# Side-chain replacements in a minibinder against a DNA repair methyltransferase

A phenylalanine in a proline-rich loop marks the binding site on methylated-DNA--[protein]-cysteine S-methyltransferase, the target of this 72-residue minibinder. The site also takes in the target's N-terminus and a lysine-bearing helix. All structures and effects were computed by prediction, and nothing was measured in a laboratory.

Target sequence: MKKITEFQKLVYKETKKIPYGKVSTYAQIAKNIGNPKASRAVGNALNINPFAPVVPCHRVVRTGGKIGGFASGEKEKIIILKKEGVLVRQGKIVDFTKVFFKKKIK

Starting binder: MAELTPAQRRLLRRLRRRAHRGLGFRGLFRNLRRAGLPDDKADILADGVNRIPDPTAAVDALEIALRRIRAQ

The two are predicted to dock like this:
């Protein structure tokens, strides 16, 4: 079995925190792990995620709620999000700010 | 998707029985290691499964993840 890098562990740890029916972004996860410029690397780590759906990579989207890529295809990601009550239209989340999960707010 | 090992199938059956009784999954990290997962994967899965509030959904998600890991 392939070893998980330390970077992957950080990404998956943050991604596990996203609750059912909520989403976050690649950029927000990069910020949360202390590397705000690493959003592309976050996307790569999520694309190879062997723990789906326990680590819910389908809940991670692009800034502004654009769906973006997915290992099993964009259509599958949209189907899963809709089952969770996240509305998607023309590749973009409806009411993105309403479903956007922030780690902590004072 | 690859077939689960006999140990993994036994673990999933036990967890499903607990889920039907509304019980939690104590010792999941240790049980996943005993079912053949290395420490890093067992830790990630145990923590993630315990974050899923519905026990039936948690076991369903765990089964899918175990099959994905086996396929790689």
């Amino acid at each position: 079995m392939k070893k998980i890098t330390e970077f992957q562990k950080l990404v998956y740890k943050e991604t596990k925190k996203i609750p059912y029916g909520k989403v976050s972004t690649y950029a927000q996860i990069a910020k949360n792990i202390g590397n705000p410029k690493a959003s592309r690397a976050v996307g790569n780590a999520l694309n190879i995620n062997p723990f789906a759906p326990v680590v819910p990579c389908h809940r991670v989207v692009r800034t502004g709620g654009k769906i973006g890529g997915f290992a099993s295809g964009e259509k599958e990601k949209i189907i899963i999000l809709k089952k969770e009550g996240v509305l998607v239209r023309q590749g973009k989340i409806v009411d993105f700010t309403k479903v956007f999960f922030k780690k902590k707010i004072k | 998707m690859a077939e689960l090992t006999p140990a993994q199938r036994r673990l999933l059956r036990r967890l499903r029985r607990r889920a039907h009784r509304g019980l939690g999954f104590r010792g999941l990290f240790r049980n996943l290691r005993r079912a053949g997962l290395p420490d890093d994967k067992a830790d990630i899965l145990a923590d993630g499964v315990n974050r899923i509030p519905d026990p039936t959904a948690a076991v369903d998600a765990l089964e899918i993840a175990l099959r994905r890991i086996r396929a790689q």

The binder faced the site with helices 3 and 4. Each mutant was built on, and compared with, the best design so far, called the template. Replacements always refer to binder residues.

## The rim of the interface

V49D+Q72M raised computed binding. Binder loop residue Val49 had rested on target Val54, whereas Asp49 made no lasting contact. Near the binder's C-terminus, Met72 lay against target Pro50 as glutamine had, offering the ring a less polar partner.

Other contacts shifted too. Binder Asp43 gained a salt bridge to target Lys13, Ile44 reached target Tyr12, and the Leu45 backbone hydrogen-bonded to target Lys16, which lost its salt bridge to binder Asp47 and its contact with Arg51. This rearrangement may explain the gain, though neither replacement could be credited alone. The mutant became the template.

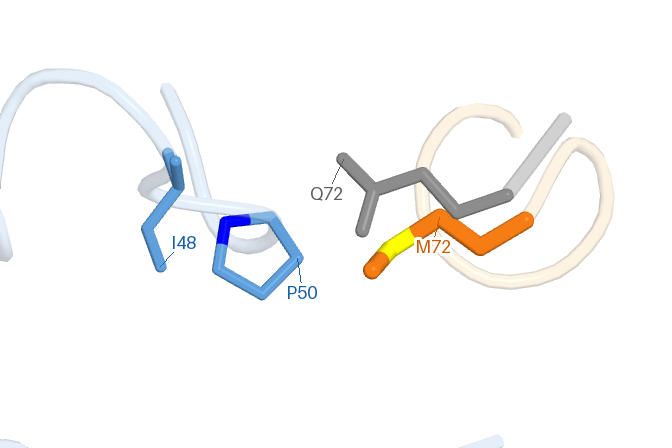
Q72M beside target Ile48 and Pro50, with the old side chain in gray, the new one in orange and target residues in blue. Throughout, dashed lines are the polar contacts of just the one model drawn; a bond that most other predictions lack is treated as absent in the text.

D43E+R68Y was far inferior by the score. In helix 3, Glu43 kept the aspartate's salt bridges to target Lys9 and Lys13. In helix 4, Tyr68 lay against target Met1 and Phe51, giving up the arginine's packing and hydrogen bond at the backbone of target Ala52. Binder Ile64 gained nonpolar contacts, but Asp47 lost its links to target Lys13 and Lys16. The new packing apparently could not offset the lost polar bonds.

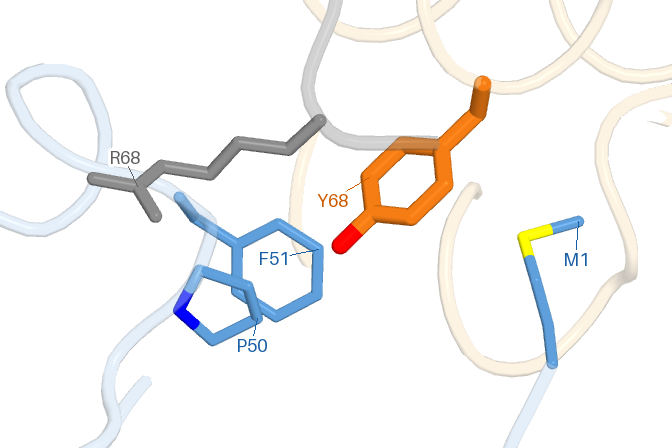
R68Y near target Met1, Pro50 and Phe51, with the old binder laid onto the new pose.

## Helix 3 and the target's N-terminal region

With I44L+A46G, the modelled interface deteriorated sharply, and the binder could not be placed reliably. In the template, Ile44 fitted against target Lys9, Tyr12 and Phe51 while its backbone bonded to Lys16. Binder Ala46 only grazed that lysine. Leucine branches at a different carbon and may have fitted poorly, or glycine may have loosened the helix.

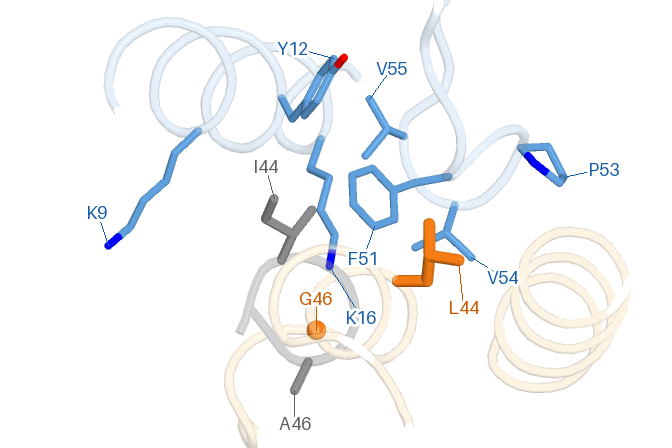
I44L+A46G laid onto the template's pose, with target Lys9, Tyr12, Lys16 and Phe51.

The predicted effect of D40S+D43P was strongly negative, leaving no dependable pose. Binder Asp40 had touched target Lys3 and Ile4 and hydrogen-bonded to the Ile4 backbone, while Asp43 paired with target Lys9 and Lys13. The mutant removed negative charge from opposite a lysine-rich surface, and proline may also have distorted helix 3.

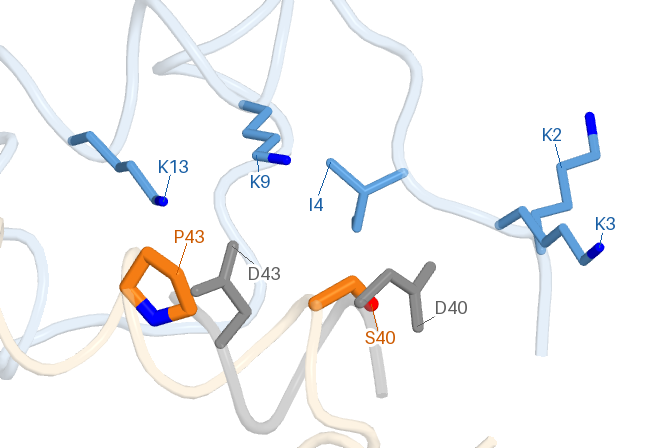
D40S+D43P laid onto the template's pose, with target Lys3, Ile4, Lys9 and Lys13.

## Nonpolar contacts around the Phe51 loop

Computed binding fell steeply with I44T+I64Y, and the binder's position became uncertain. Threonine kept the branching of Ile44 but offered less hydrocarbon to target Tyr12 and Phe51. Tyrosine may also have been too bulky where binder Ile64 had met target Pro53.

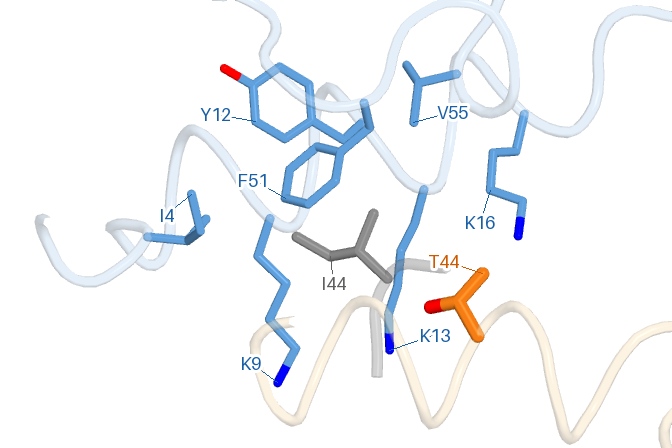
I44T laid onto the template's pose, among target Lys9, Tyr12 and Phe51.

A65V+I69D made the modelled interface much worse. In helix 4, Ala65 had touched target Phe51 and Val54, but valine kept only Phe51. Binder Ile69 had covered target Met1, Pro50 and Phe51, whereas aspartate merely brushed Met1. Binder Arg68 and Met72 also lost their packing on target Ala52 and Pro50, respectively. A charge on this nonpolar patch, or extra bulk at position 65, probably pushed the helix away.

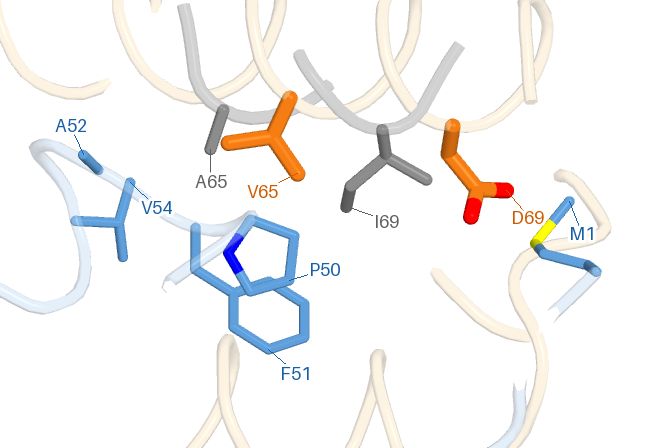
A65V+I69D with target Met1, Pro50, Phe51 and Val54.

I44L+L45Q scored far below the template and gave no trustworthy pose. In helix 3, Leu45 had packed against target Phe51 and Val54, a surface poorly suited to glutamine's polar amide. Leucine at binder position 44 had now appeared in two unfavorable mutants, though never alone.

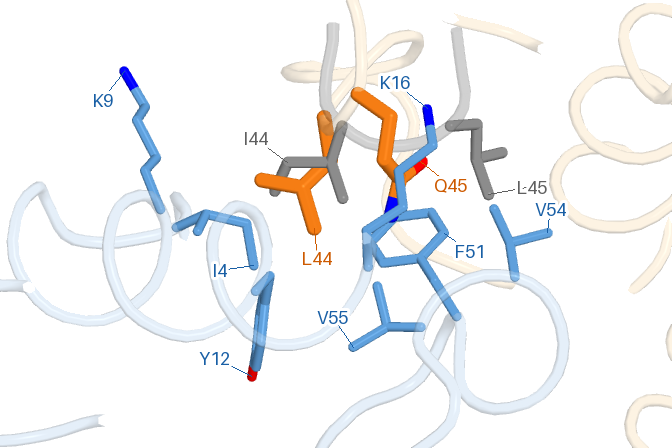
I44L+L45Q with target Tyr12, Lys16, Phe51 and Val54.

For L45F+L62F, computed binding dropped greatly and no reliable complex emerged. Both positions stayed hydrophobic, so shape was the likelier problem. Binder Leu45 already met target Phe51 and Val54, and Leu62 in helix 4 only just reached Val54. The rings may have crowded the interface or the binder's own core.

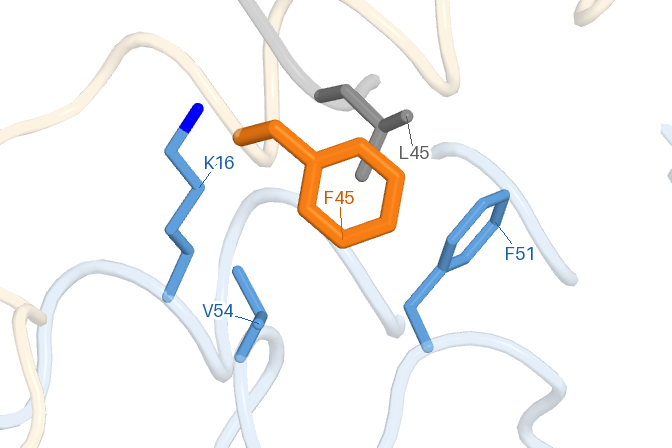
L45F with target Lys16, Phe51 and Val54.

I64A+R68Q had a large negative predicted effect, with the binding mode left unresolved. Both replacements shortened helix 4 side chains. Alanine would cover less of target Pro53 than isoleucine had, and glutamine might not reach the target Ala52 backbone that arginine had bonded.

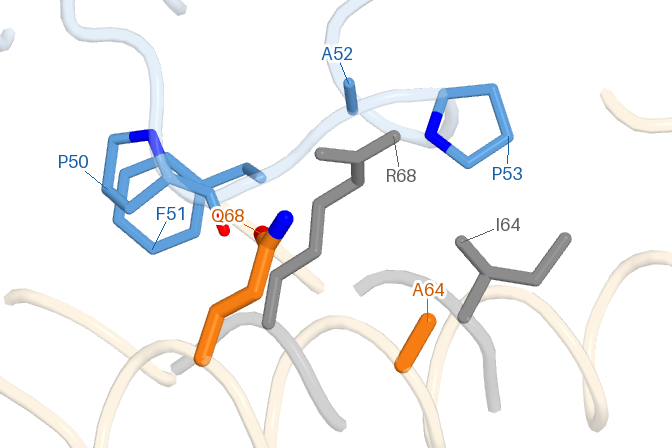
R68Q+I64A with target Pro50, Phe51, Ala52 and Pro53.

The modelled interface deteriorated severely with A61R+I69V, which could not be docked with confidence. Binder Ala61 had sat against target Pro53, where a long, charged arginine may have lacked room. Valine at position 69 would offer less surface to target Met1, Pro50 and Phe51.

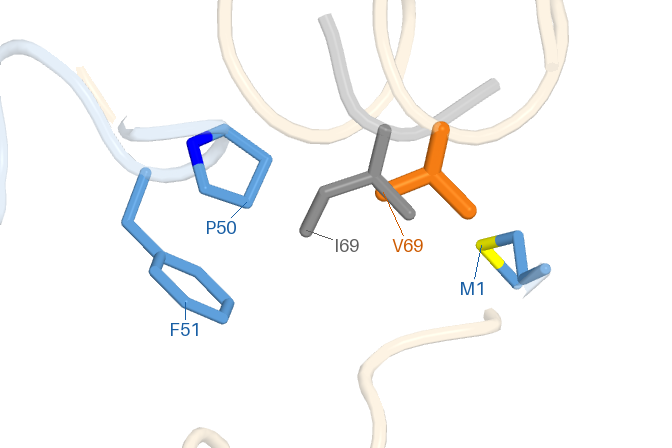
I69V laid onto the template's pose, beside target Met1, Pro50 and Phe51.

## Contacts along the target's N-terminus and helix

K41S+L45M was markedly inferior by the score, and its pose was uncertain. In helix 3, Lys41 had stretched across target Met1 and Phe51 and hydrogen-bonded to the Lys2 backbone. Serine was probably too short for either role, while methionine put a more flexible chain where binder Leu45 had met target Phe51 and Val54.

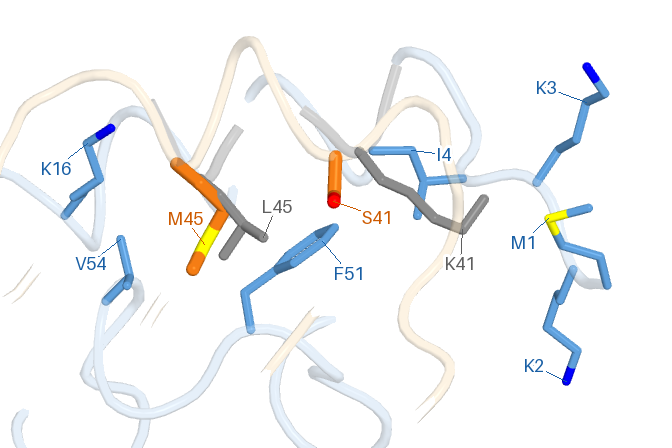
K41S+L45M with target Met1, Lys2, Phe51 and Val54.

K41L+A65P sent computed binding far down and yielded no credible placement. Leucine could supply packing, but not the lysine's side-chain hydrogen bond to target Lys2. Proline may separately have bent helix 4 where Ala65 met target Phe51 and Val54.

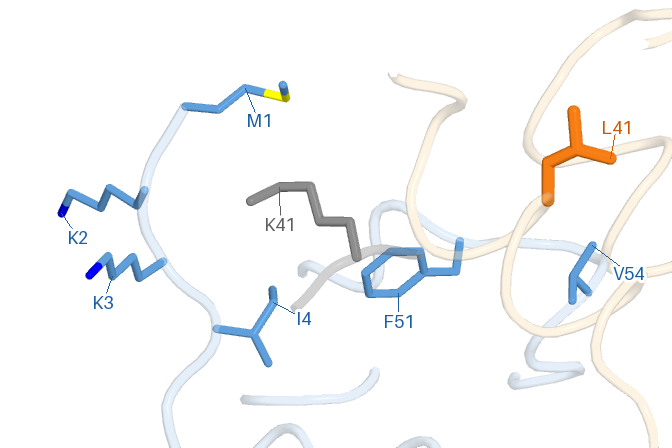
K41L laid onto the template's pose, with target Met1, Lys2 and Phe51.

Although chemically conservative, D40N+D47E had a strongly negative predicted effect and left the pose in doubt. Asparagine removed the charge from the binder residue bonded to the target Ile4 backbone. Glutamate lengthened loop residue Asp47, which had paired with target Lys13 and bonded to Lys16 through its backbone. These bonds may depend on exact charge and reach.

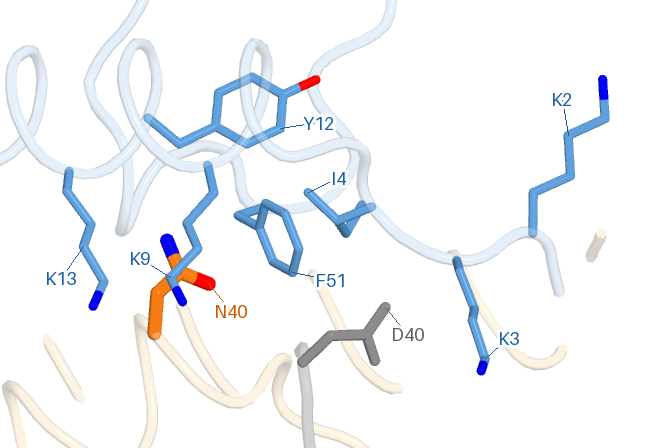
D40N laid onto the template's pose, with target Lys3, Ile4 and Lys9.

## Side-chain size around Phe51 and Val54

With I44Y+R68A, computed binding declined heavily and no convincing complex formed. Tyrosine may have overfilled the space among target Lys9, Tyr12 and Phe51, and alanine could not make the arginine's bond to target Ala52. Similar, smaller and larger residues at binder position 44 had all fared badly, each alongside another replacement.

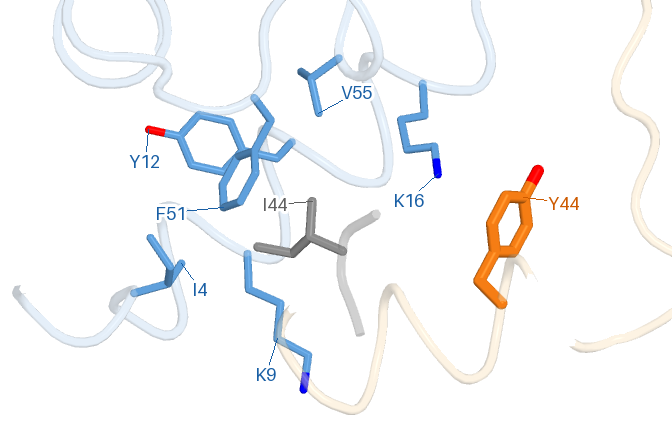
I44Y laid onto the template's pose, among target Lys9, Tyr12 and Phe51.

L45M+L62W was also far inferior by the score. Binder Met45 retained the leucine's packing against target Phe51 and Val54 and its backbone bond to Lys16. Trp62 made fuller contact with target Val54 than leucine had. The contacts did not explain the decline.

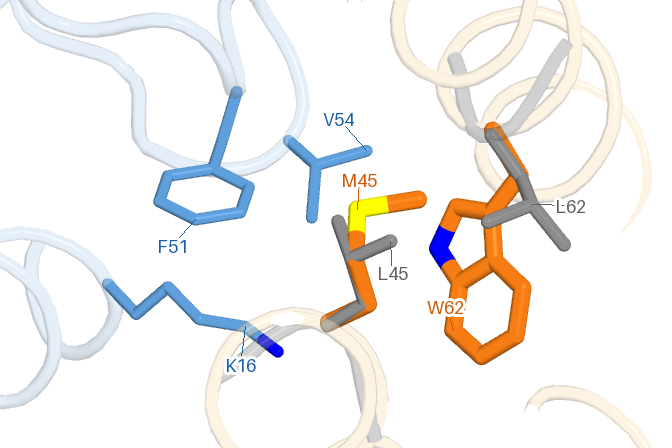
L45M+L62W with target Lys16, Phe51 and Val54.

K41V+A61T greatly weakened the modelled interface, and the binder found no well-defined position. Valine lacked the reach and polar tip with which Lys41 had bonded to target Lys2. Threonine added bulk opposite target Pro53, and both new residues favor helices less than those they replaced.

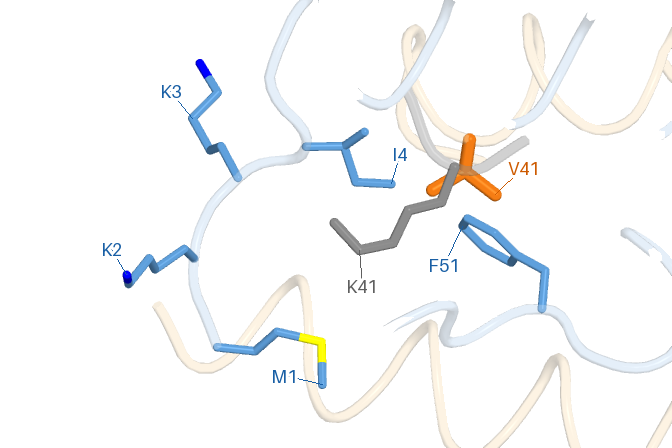
K41V with target Met1, Lys2, Ile4 and Phe51.

## The surface formed by Met1, Ile4 and Phe51

F29Y+K41Y increased computed binding. Position 29, in helix 2, had no persistent target contact before or after. Binder Tyr41 preserved the lysine's packing against target Met1 and Phe51 and its hydrogen bond to the Lys2 backbone, and it also reached Ile4. A broad ring with a hydroxyl plausibly suited this surface, as did removing a positive charge near target lysines. K41Y was thus the likelier cause, although it was not isolated. Both replacements entered the template.

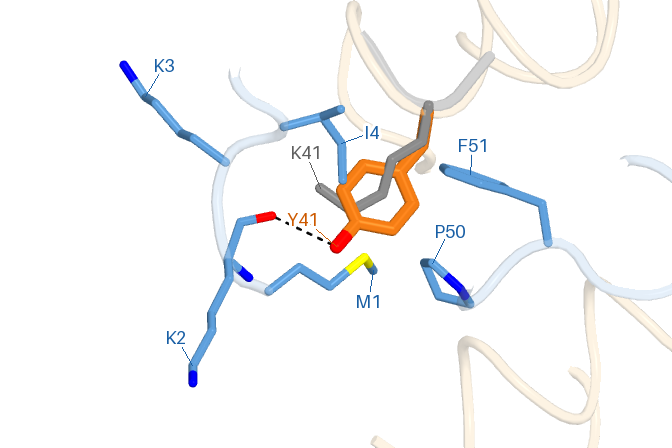
K41Y with target Met1, Lys2, Ile4 and Phe51.

Y41A+A61L lowered computed binding substantially. Binder Ala41 still touched target Met1 and Phe51 but lost Ile4 and the bond to Lys2. Leu61 left target Pro53 and only skimmed Val54, and binder Ala65 came off Phe51. A new salt bridge from binder Asp40 to target Lys9 did not compensate. The result was consistent with a preference for a long, hydrogen-bonding side chain at position 41 and a small one at 61.

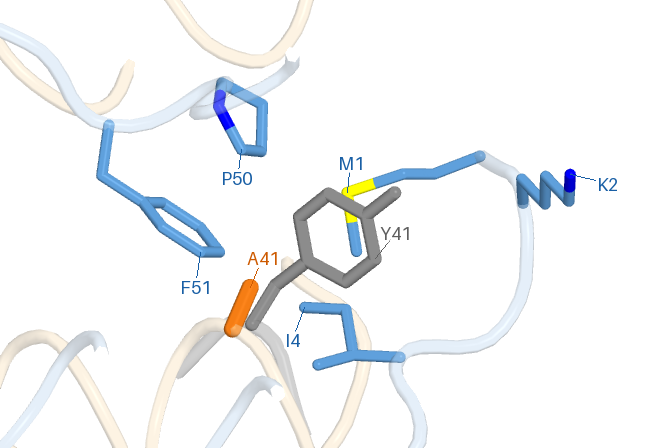
Y41A with target Met1, Lys2, Ile4 and Phe51.

The predicted effect of D40E+M72Q was sharply negative, and no secure pose remained. Glutamate kept the charge of Asp40, but its extra length may have misaligned the bond to the target Ile4 backbone. Position 72, next to target Pro50, returned to its original glutamine, so either replacement could have contributed.

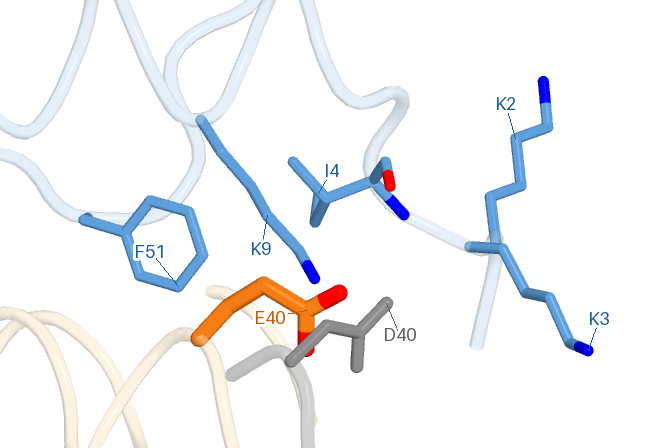
D40E laid onto the template's pose, with target Lys3, Ile4 and Lys9.

## The resulting interface

The best design carried F29Y+K41Y+V49D+Q72M. It was far superior to the starting binder by the score, and its interface was predicted with confidence.

Final binder: MAELTPAQRRLLRRLRRRAHRGLGFRGLYRNLRRAGLPDDYADILADGDNRIPDPTAAVDALEIALRRIRAM

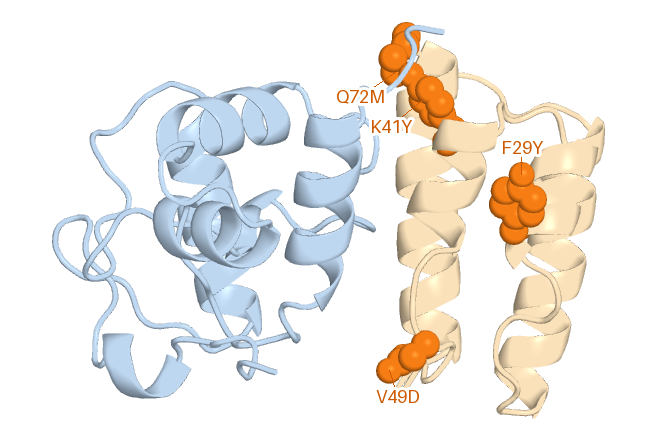
The final complex, with the target in pale blue, the binder in pale orange and side chains that differ from the start as orange spheres.

Because replacements came in pairs, preferences at single positions remain inferences. The predictions favored a close nonpolar fit around target Phe51, supplied by binder Tyr41, Ile44, Leu45, Ala65 and Ile69. Binder Ala61 and Ile64 covered target Pro53, and Met72 met Pro50. Position 41 fared best with tyrosine, which combined broad packing with a hydrogen bond.

Around this core, the predictions favored bonds to the target backbone, from binder Asp40 to Ile4, Tyr41 to Lys2 and Arg68 to Ala52. They also favored the short acidic side chains of binder Asp43 and Asp47 opposite target Lys13. They argued against polar or charged residues at binder positions 44, 45 and 69, added bulk at 61, 62 and 65, proline or glycine in the contacting helices, and changes to the length or charge of the contacting aspartates.